The starting design is a 63-residue minibinder with both strand and helical structure, and its model finds no settled way of sitting on the target, a Roadblock/LC7 domain-containing protein from Betaproteobacteria. All structures and binding effects here are computed predictions, not measurements.

Target sequence: MSAAQLVENAKAQGVILALSPDGTITATGEQSVVDGWLPIIRDNKSGILRALQRERRRTKTLAMLGDDPRLRYAVVVDDASTDPVAVAVGIREVATFELEIPLKYYDALVLLELLEQHSAGVGGDA

Starting binder sequence: NEIYLRVRFLPGKVIILIKVGEEVEVIEEKMEGEFFDSFLKMLKKVLELAIEIAKEYLKRVSQ

A model of the two together, with the target as the first chain:
Amino acid sequence: MSAAQLVENAKAQGVILALSPDGTITATGEQSVVDGWLPIIRDNKSGILRALQRERRRTKTLAMLGDDPRLRYAVVVDDASTDPVAVAVGIREVATFELEIPLKYYDALVLLELLEQHSAGVGGDA
Amino acid sequence: NEIYLRVRFLPGKVIILIKVGEEVEVIEEKMEGEFFDSFLKMLKKVLELAIEIAKEYLKRVSQ
């Protein structure tokens, strides 16, 4: 079962998994159900952490688009030194993306140029 | 918003997860040729694909 599916399964049982400000996983819900989830969380910690980080980045892109209606796209990168580099992209009225780009090919300017080219005809002033 | 892609660039291939509402599809594409040119070409295709899917979805839900 994927880590993303584990997060959804926990939510379905009333346990909300979230990132704390210090980067650890928090579990919120009815104590007996949370207690049952703790071993699963420990055994899948890194995958769950990555899934929560992906959702946080996605949420940041959506917040940026919501805060400035003139933006056609938003890009969020938490750490440009990782391999691969995880890049969240939101394109207004199109989709949200997560790109996992090998570090040696990551080039923020190339990515932004491609997004400008491909967002101009879609989310423009709509 | 209702369309989400997760794109993983791996040695020699790209894996594209596409989620439209609750429906999920996974596509694997081979990357061939010059390594950097293949990477750049595939990134362009992924962005174009995502935009095309979103346009088709919006078109259908507005009918």

## Mutant 1: N1V

When introduced into this binder, N1V has essentially no predicted effect on binding. A small hydrophobic side chain replaces a polar amide in the binder's N-terminal loop. Neither version docks convincingly, so there are no contacts to compare, and the starting design remains the running best.

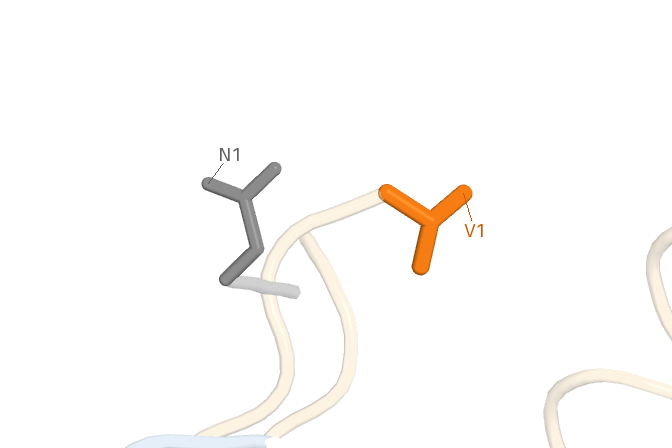
N1V, with the old binder laid onto the new pose, the old side chain gray and the new one orange; target residues, blue in close-ups, are too distant to appear here. Only one of the repeated predictions is pictured each time, with dashes for its possible hydrogen bonds; only those that persist from model to model count as bonds in the text.

## Mutant 2: K44A and L47K

With K44A and L47K, the predicted affinity of the binder for the target falls. In the binder's first helix, one substitution removes a positive charge and the other puts one in place of a leucine. Losing hydrophobic surface may be the cost, but neither design has a reliable pose to check this against.

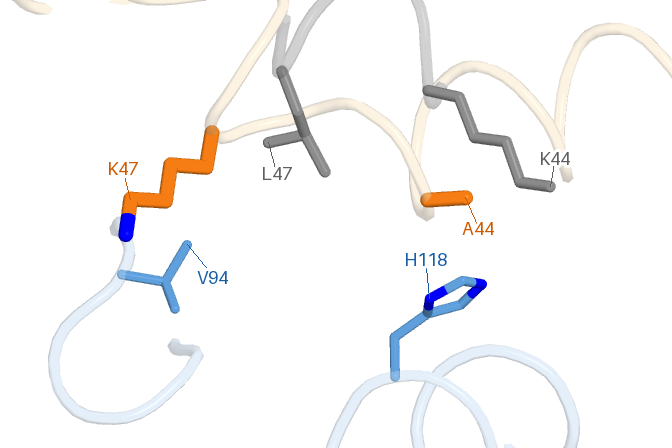
K44A and L47K near target Val94 and His118, with the old binder laid onto the new pose.

## Mutant 3: R6W and L43K

The R6W and L43K substitutions reduce computed affinity for the target. The binder's first strand trades an arginine for a bulky aromatic ring, while its first helix trades a leucine for a charge. Placement on the target stays uncertain, and either change could be responsible.

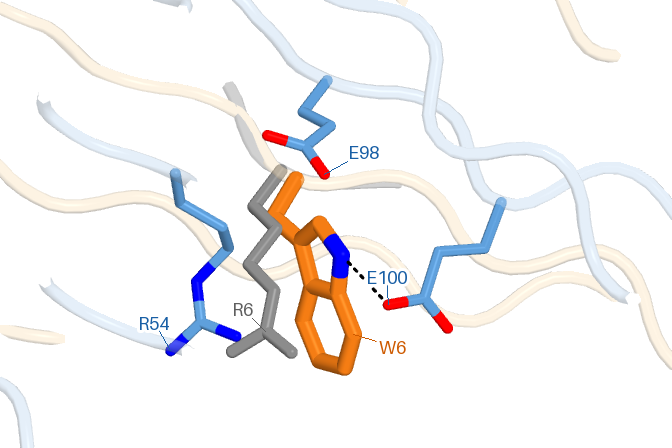
R6W with target Arg54, Glu98 and Glu100.

## Mutant 4: V7W and A50M

V7W and A50M together are expected to weaken binding. Both enlarge small hydrophobic side chains of the binder, Val7 in the first strand and Ala50 in the helix. Crowding is plausible, though there are no dependable contacts to support it.

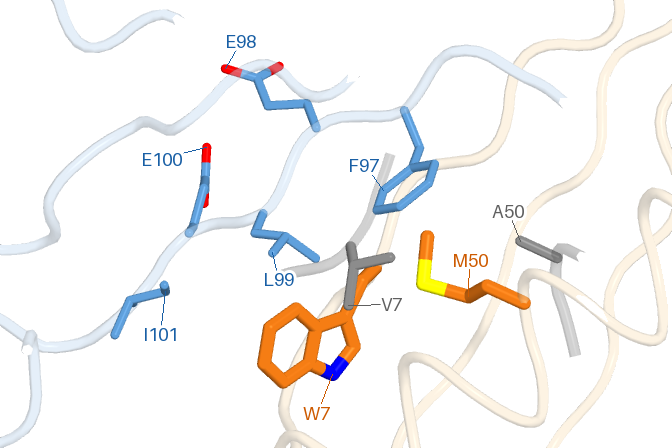
V7W and A50M beside the target stretch from Phe97 to Ile101.

## Mutant 5: R8N and K44I

With R8N and K44I applied, modelled binding is reduced. Each takes a positive charge off the binder, one from the first strand and one from the helix. The docking is still unresolved, so whether charge is the reason remains open.

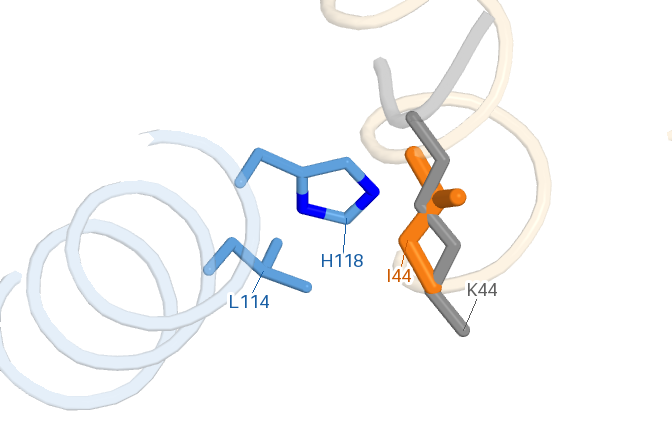
K44I with target Leu114 and His118.

## Mutant 6: F9K

F9K is predicted to disfavor complex formation. A flexible, charged lysine replaces an aromatic ring in the binder's first strand. As a lone substitution, it suggests that phenylalanine suits this position better, although no trustworthy pose shows why. The starting design is still the running best.

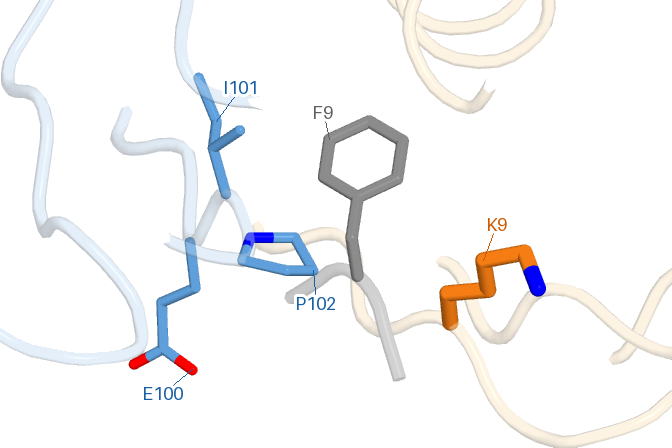
F9K with target Glu100, Ile101 and Pro102.

## Mutant 7: L43Y and A54R

When introduced into this binder, L43Y and A54R greatly improve predicted binding, and the complex takes on a well-defined arrangement. Both sit on the binder's helix, about three turns apart. Tyr43 rests against target Leu99, Leu115 and His118 and hydrogen-bonds to Ser119. Binder Arg54 lies along target Glu93 and Val94 and hydrogen-bonds to the Glu93 backbone.

Each new side chain combines a nonpolar body with a polar tip, which may help anchor the helix, but this mutant cannot divide the credit. Both are carried forward in the new running best.

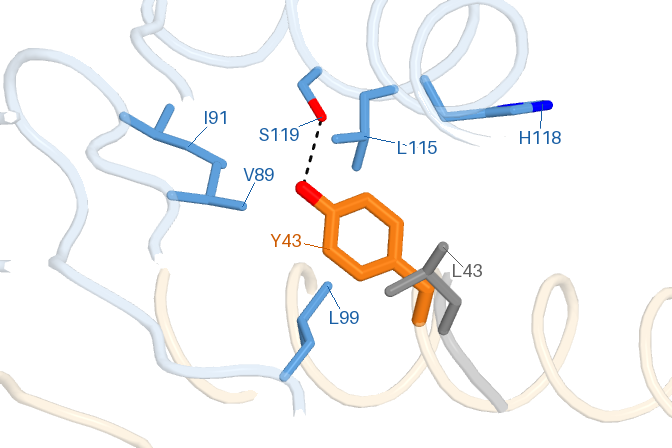
L43Y among target residues including Leu99, Leu115, His118 and Ser119, with the old binder laid onto the new pose.

## Mutant 8: Y4R and L5S

With Y4R and L5S, computed affinity falls sharply. In the running best, binder Tyr4 contacts target Arg58, Thr96 and Glu98. Binder Leu5 pairs its backbone with target Thr96 and Glu98, as neighboring strands do in a sheet, and sets its side chain against Phe97.

The mutant loses this defined pose. Serine probably covers Phe97 poorly, and the new arginine may be repelled by target Arg58, but the effects cannot be separated.

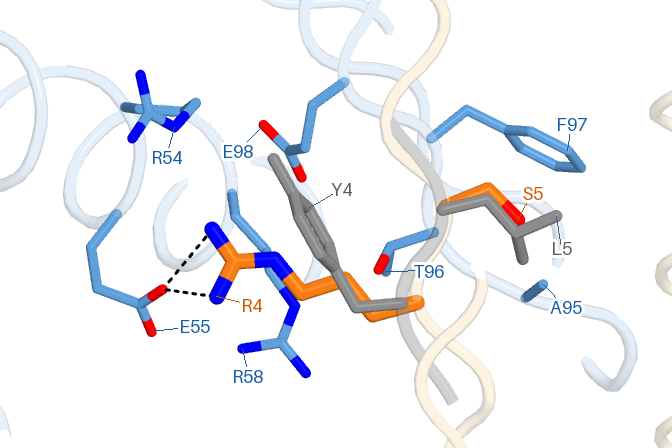
Y4R and L5S with target residues including Arg58, Thr96, Phe97 and Glu98.

## Mutant 9: L5S and V46I

The L5S and V46I substitutions greatly reduce predicted affinity. Binder Leu5 and Val46 converge on target Phe97 from strand and helix, and once they change, the binder no longer docks reliably. L5S is shared with the previous mutant, which makes it a suspect, though isoleucine's extra bulk could also contribute.

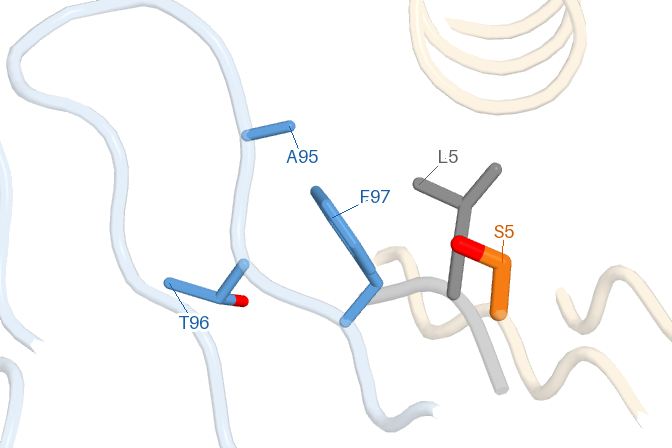
L5S with target Ala95, Thr96 and Phe97.

## Mutant 10: I3Y and F39I

I3Y and F39I are expected to weaken binding severely. Binder Ile3 touches target Ala95 and pairs with the Thr96 backbone, while binder Phe39 reaches from the helix into a hydrophobic patch of target Leu99, Ile101, Leu111 and Leu114. No clear pose survives. Tyrosine may be too large at the first site, or isoleucine too short for the second.

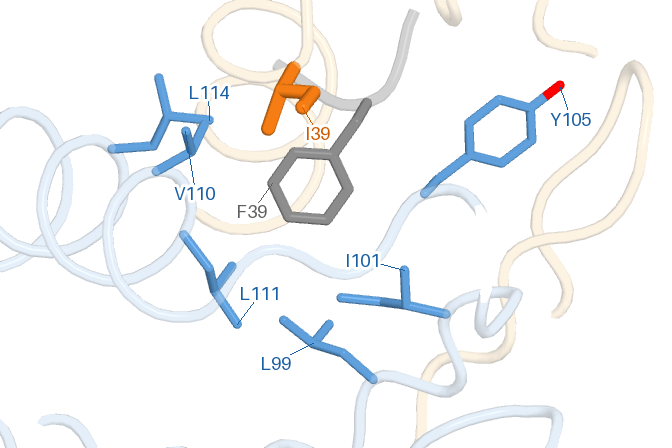
F39I with target residues including Leu99, Ile101, Leu111 and Leu114, with the mutant laid onto the earlier design's pose.

## Mutant 11: R54V

With R54V applied, modelled binding is greatly reduced. Binder Arg54 both lies against target Glu93 and Val94 and hydrogen-bonds to the backbone there, whereas valine's side chain is short and cannot donate a hydrogen bond. The pose becomes uncertain even with binder Tyr43 present, which argues that the arginine matters in its own right. It stays in the running best.

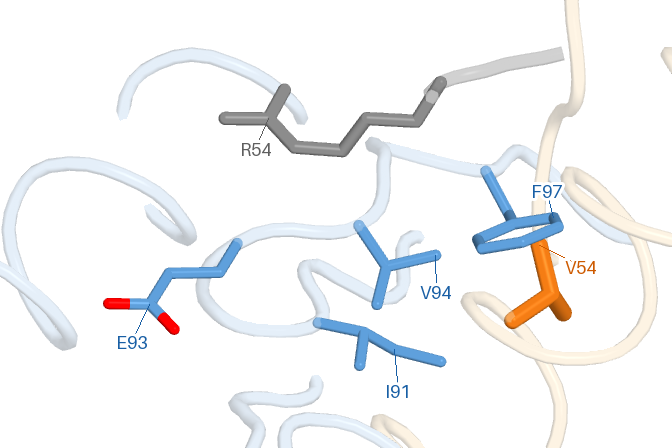
R54V with target Ile91, Glu93, Val94 and Phe97, with the mutant laid onto the earlier design's pose.

## Mutant 12: V46Y

V46Y is predicted to strongly disfavor complex formation. The compact Val46 of the binder's helix sits against target Phe97, and with tyrosine there the binder has no dependable placement. The simplest inference is that the space beside Phe97 cannot take a large ring with a polar tip.

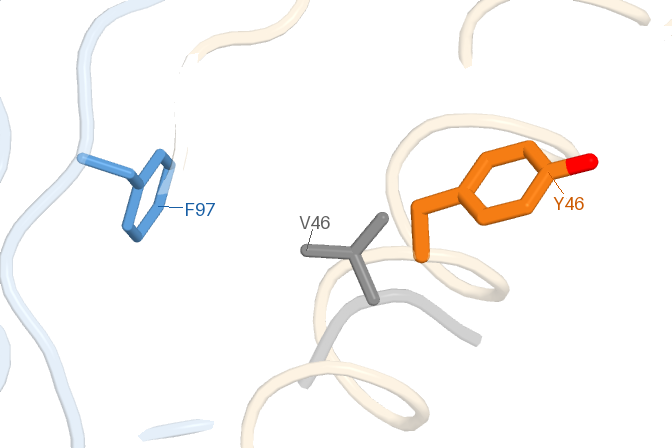
V46Y beside target Phe97.

## Mutant 13: L5R

When introduced into this binder, L5R severely impairs computed binding. Arginine could in principle keep leucine's backbone pairing with target Thr96 and Glu98, yet the defined pose disappears. That points to the side chain: the site against target Phe97 seems to need a hydrophobic residue, which also fits both mutants carrying L5S.

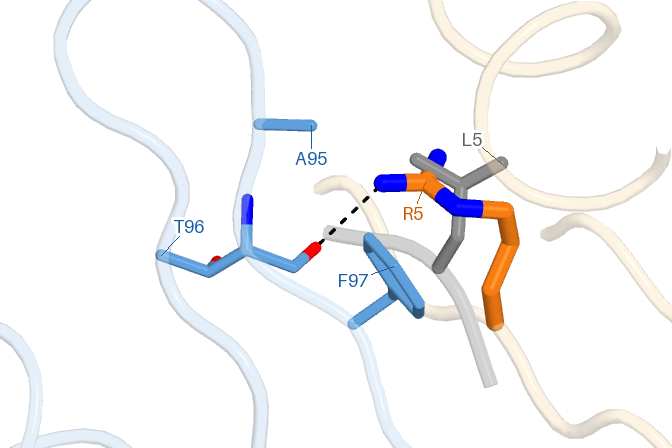
L5R with target Ala95, Thr96 and Phe97.

## Mutant 14: F9D and F39L

With F9D and F39L, predicted affinity falls steeply. Binder Phe9 pairs its backbone with target Glu100, and binder Phe39 covers the patch around target Leu99 and Ile101; the mutant has no convincing pose. Aspartate may be repelled by Glu100, or the ring at position 9 may simply be missed, as F9K also suggests. Leucine may fill the patch less well, too. Mutant 7 remains the running best.

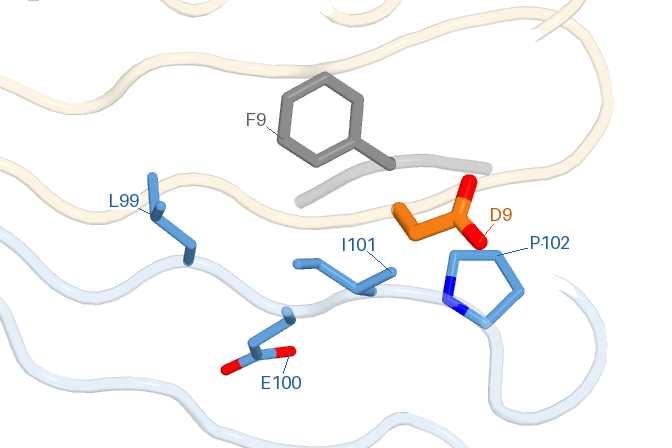
F9D with target Leu99, Glu100, Ile101 and Pro102, with the mutant laid onto the earlier design's pose.

## Mutant 15: E34D

The E34D substitution enhances predicted affinity for the target. It shortens a side chain in a binder loop while keeping the negative charge. Neither residue makes a persistent contact with the target, so local contacts do not explain the gain. Elsewhere, binder Leu47 picks up a contact with target Val122, perhaps through a small shift in seating. This mutant becomes the running best.

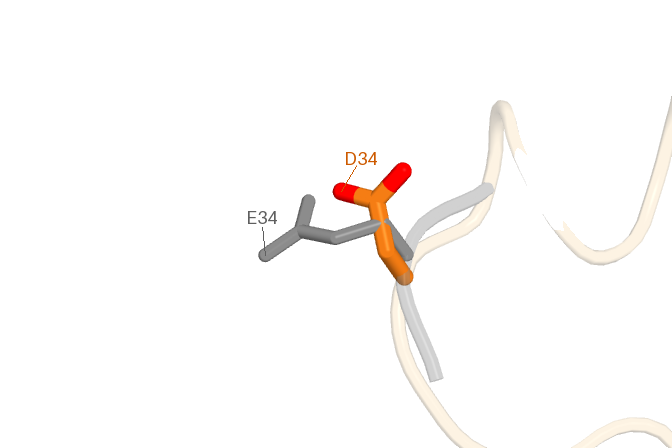
E34D, with no target residue near enough to be drawn.

## Mutant 16: F35N and Y43I

F35N and Y43I are expected to improve binding greatly. In the binder's loop, Phe35 gives up its packing against target Ile101, Pro102 and Tyr105, and Asn35 instead makes a backbone hydrogen bond to Tyr105. Next door, binder Asp34 now forms a salt bridge with target Lys104 and hydrogen-bonds to Tyr105 through both backbone and side chain.

On the binder's helix, Ile43 meets target Leu114, replacing the tyrosine's contacts with Leu115, His118 and Ser119. Binder Phe39 loses touch with target Leu111 and Leu114, as does binder Leu40 with target His118. The loop's new polar interactions may outweigh the lost packing, but neither substitution is tested alone. Both are kept.

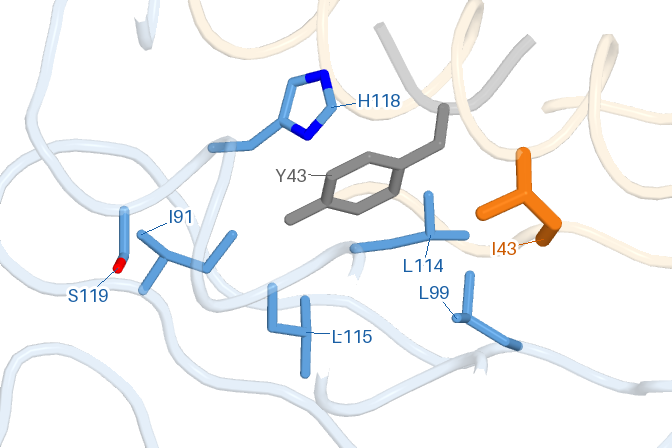
Y43I with target residues including Leu114, Leu115, His118 and Ser119.

## The resulting design and its interface

Mutant 16 is the best design overall. It differs from the start by E34D, F35N, L43I and A54R, with far better predicted binding and a confidently modelled interface.

Final binder sequence: NEIYLRVRFLPGKVIILIKVGEEVEVIEEKMEGDNFDSFLKMIKKVLELAIEIRKEYLKRVSQ

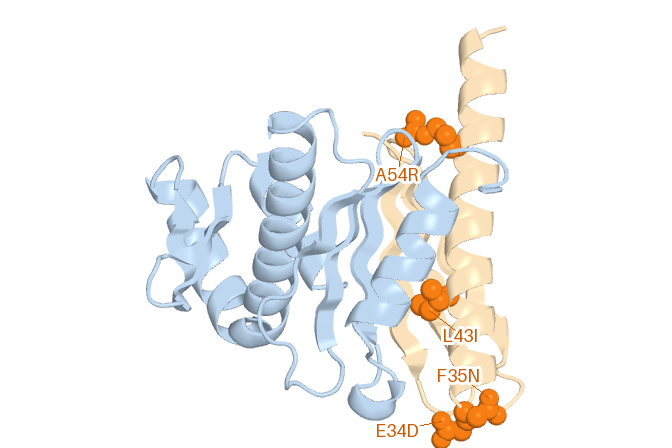
The whole final complex, with the target pale blue, the binder pale orange and the side chains that differ from the start as orange spheres.

The predictions favor a binder whose first strand pairs, through the backbones of Ile3, Leu5, Val7 and Phe9, with the target strand from Thr96 to Glu100. They also favor a hydrophobic enclosure for target Phe97, supplied by binder Leu5, Val46, Leu47 and Ala50. Single substitutions support leucine at position 5, phenylalanine at 9 and a compact side chain at 46.

Along the helix, the favored design sets aromatic Phe36 and Phe39 against target Tyr105, and aliphatic Ile43 and Leu47 against target Leu114. Polar contacts flank this surface. At one end, binder Arg54 offers the length and hydrogen-bond donors to reach the backbone of target Glu93 and Val94. At the other, the binder's short, polar Asp34 and Asn35 engage target Tyr105, with the aspartate also pairing with Lys104.

The predictions argue most directly against arginine at binder position 5, lysine at 9, a bulky tyrosine at 46 and a short valine at 54. Serine at 5, lysine at 43 or 47, and smaller side chains at 39 also look worth avoiding, though each appears only alongside another substitution.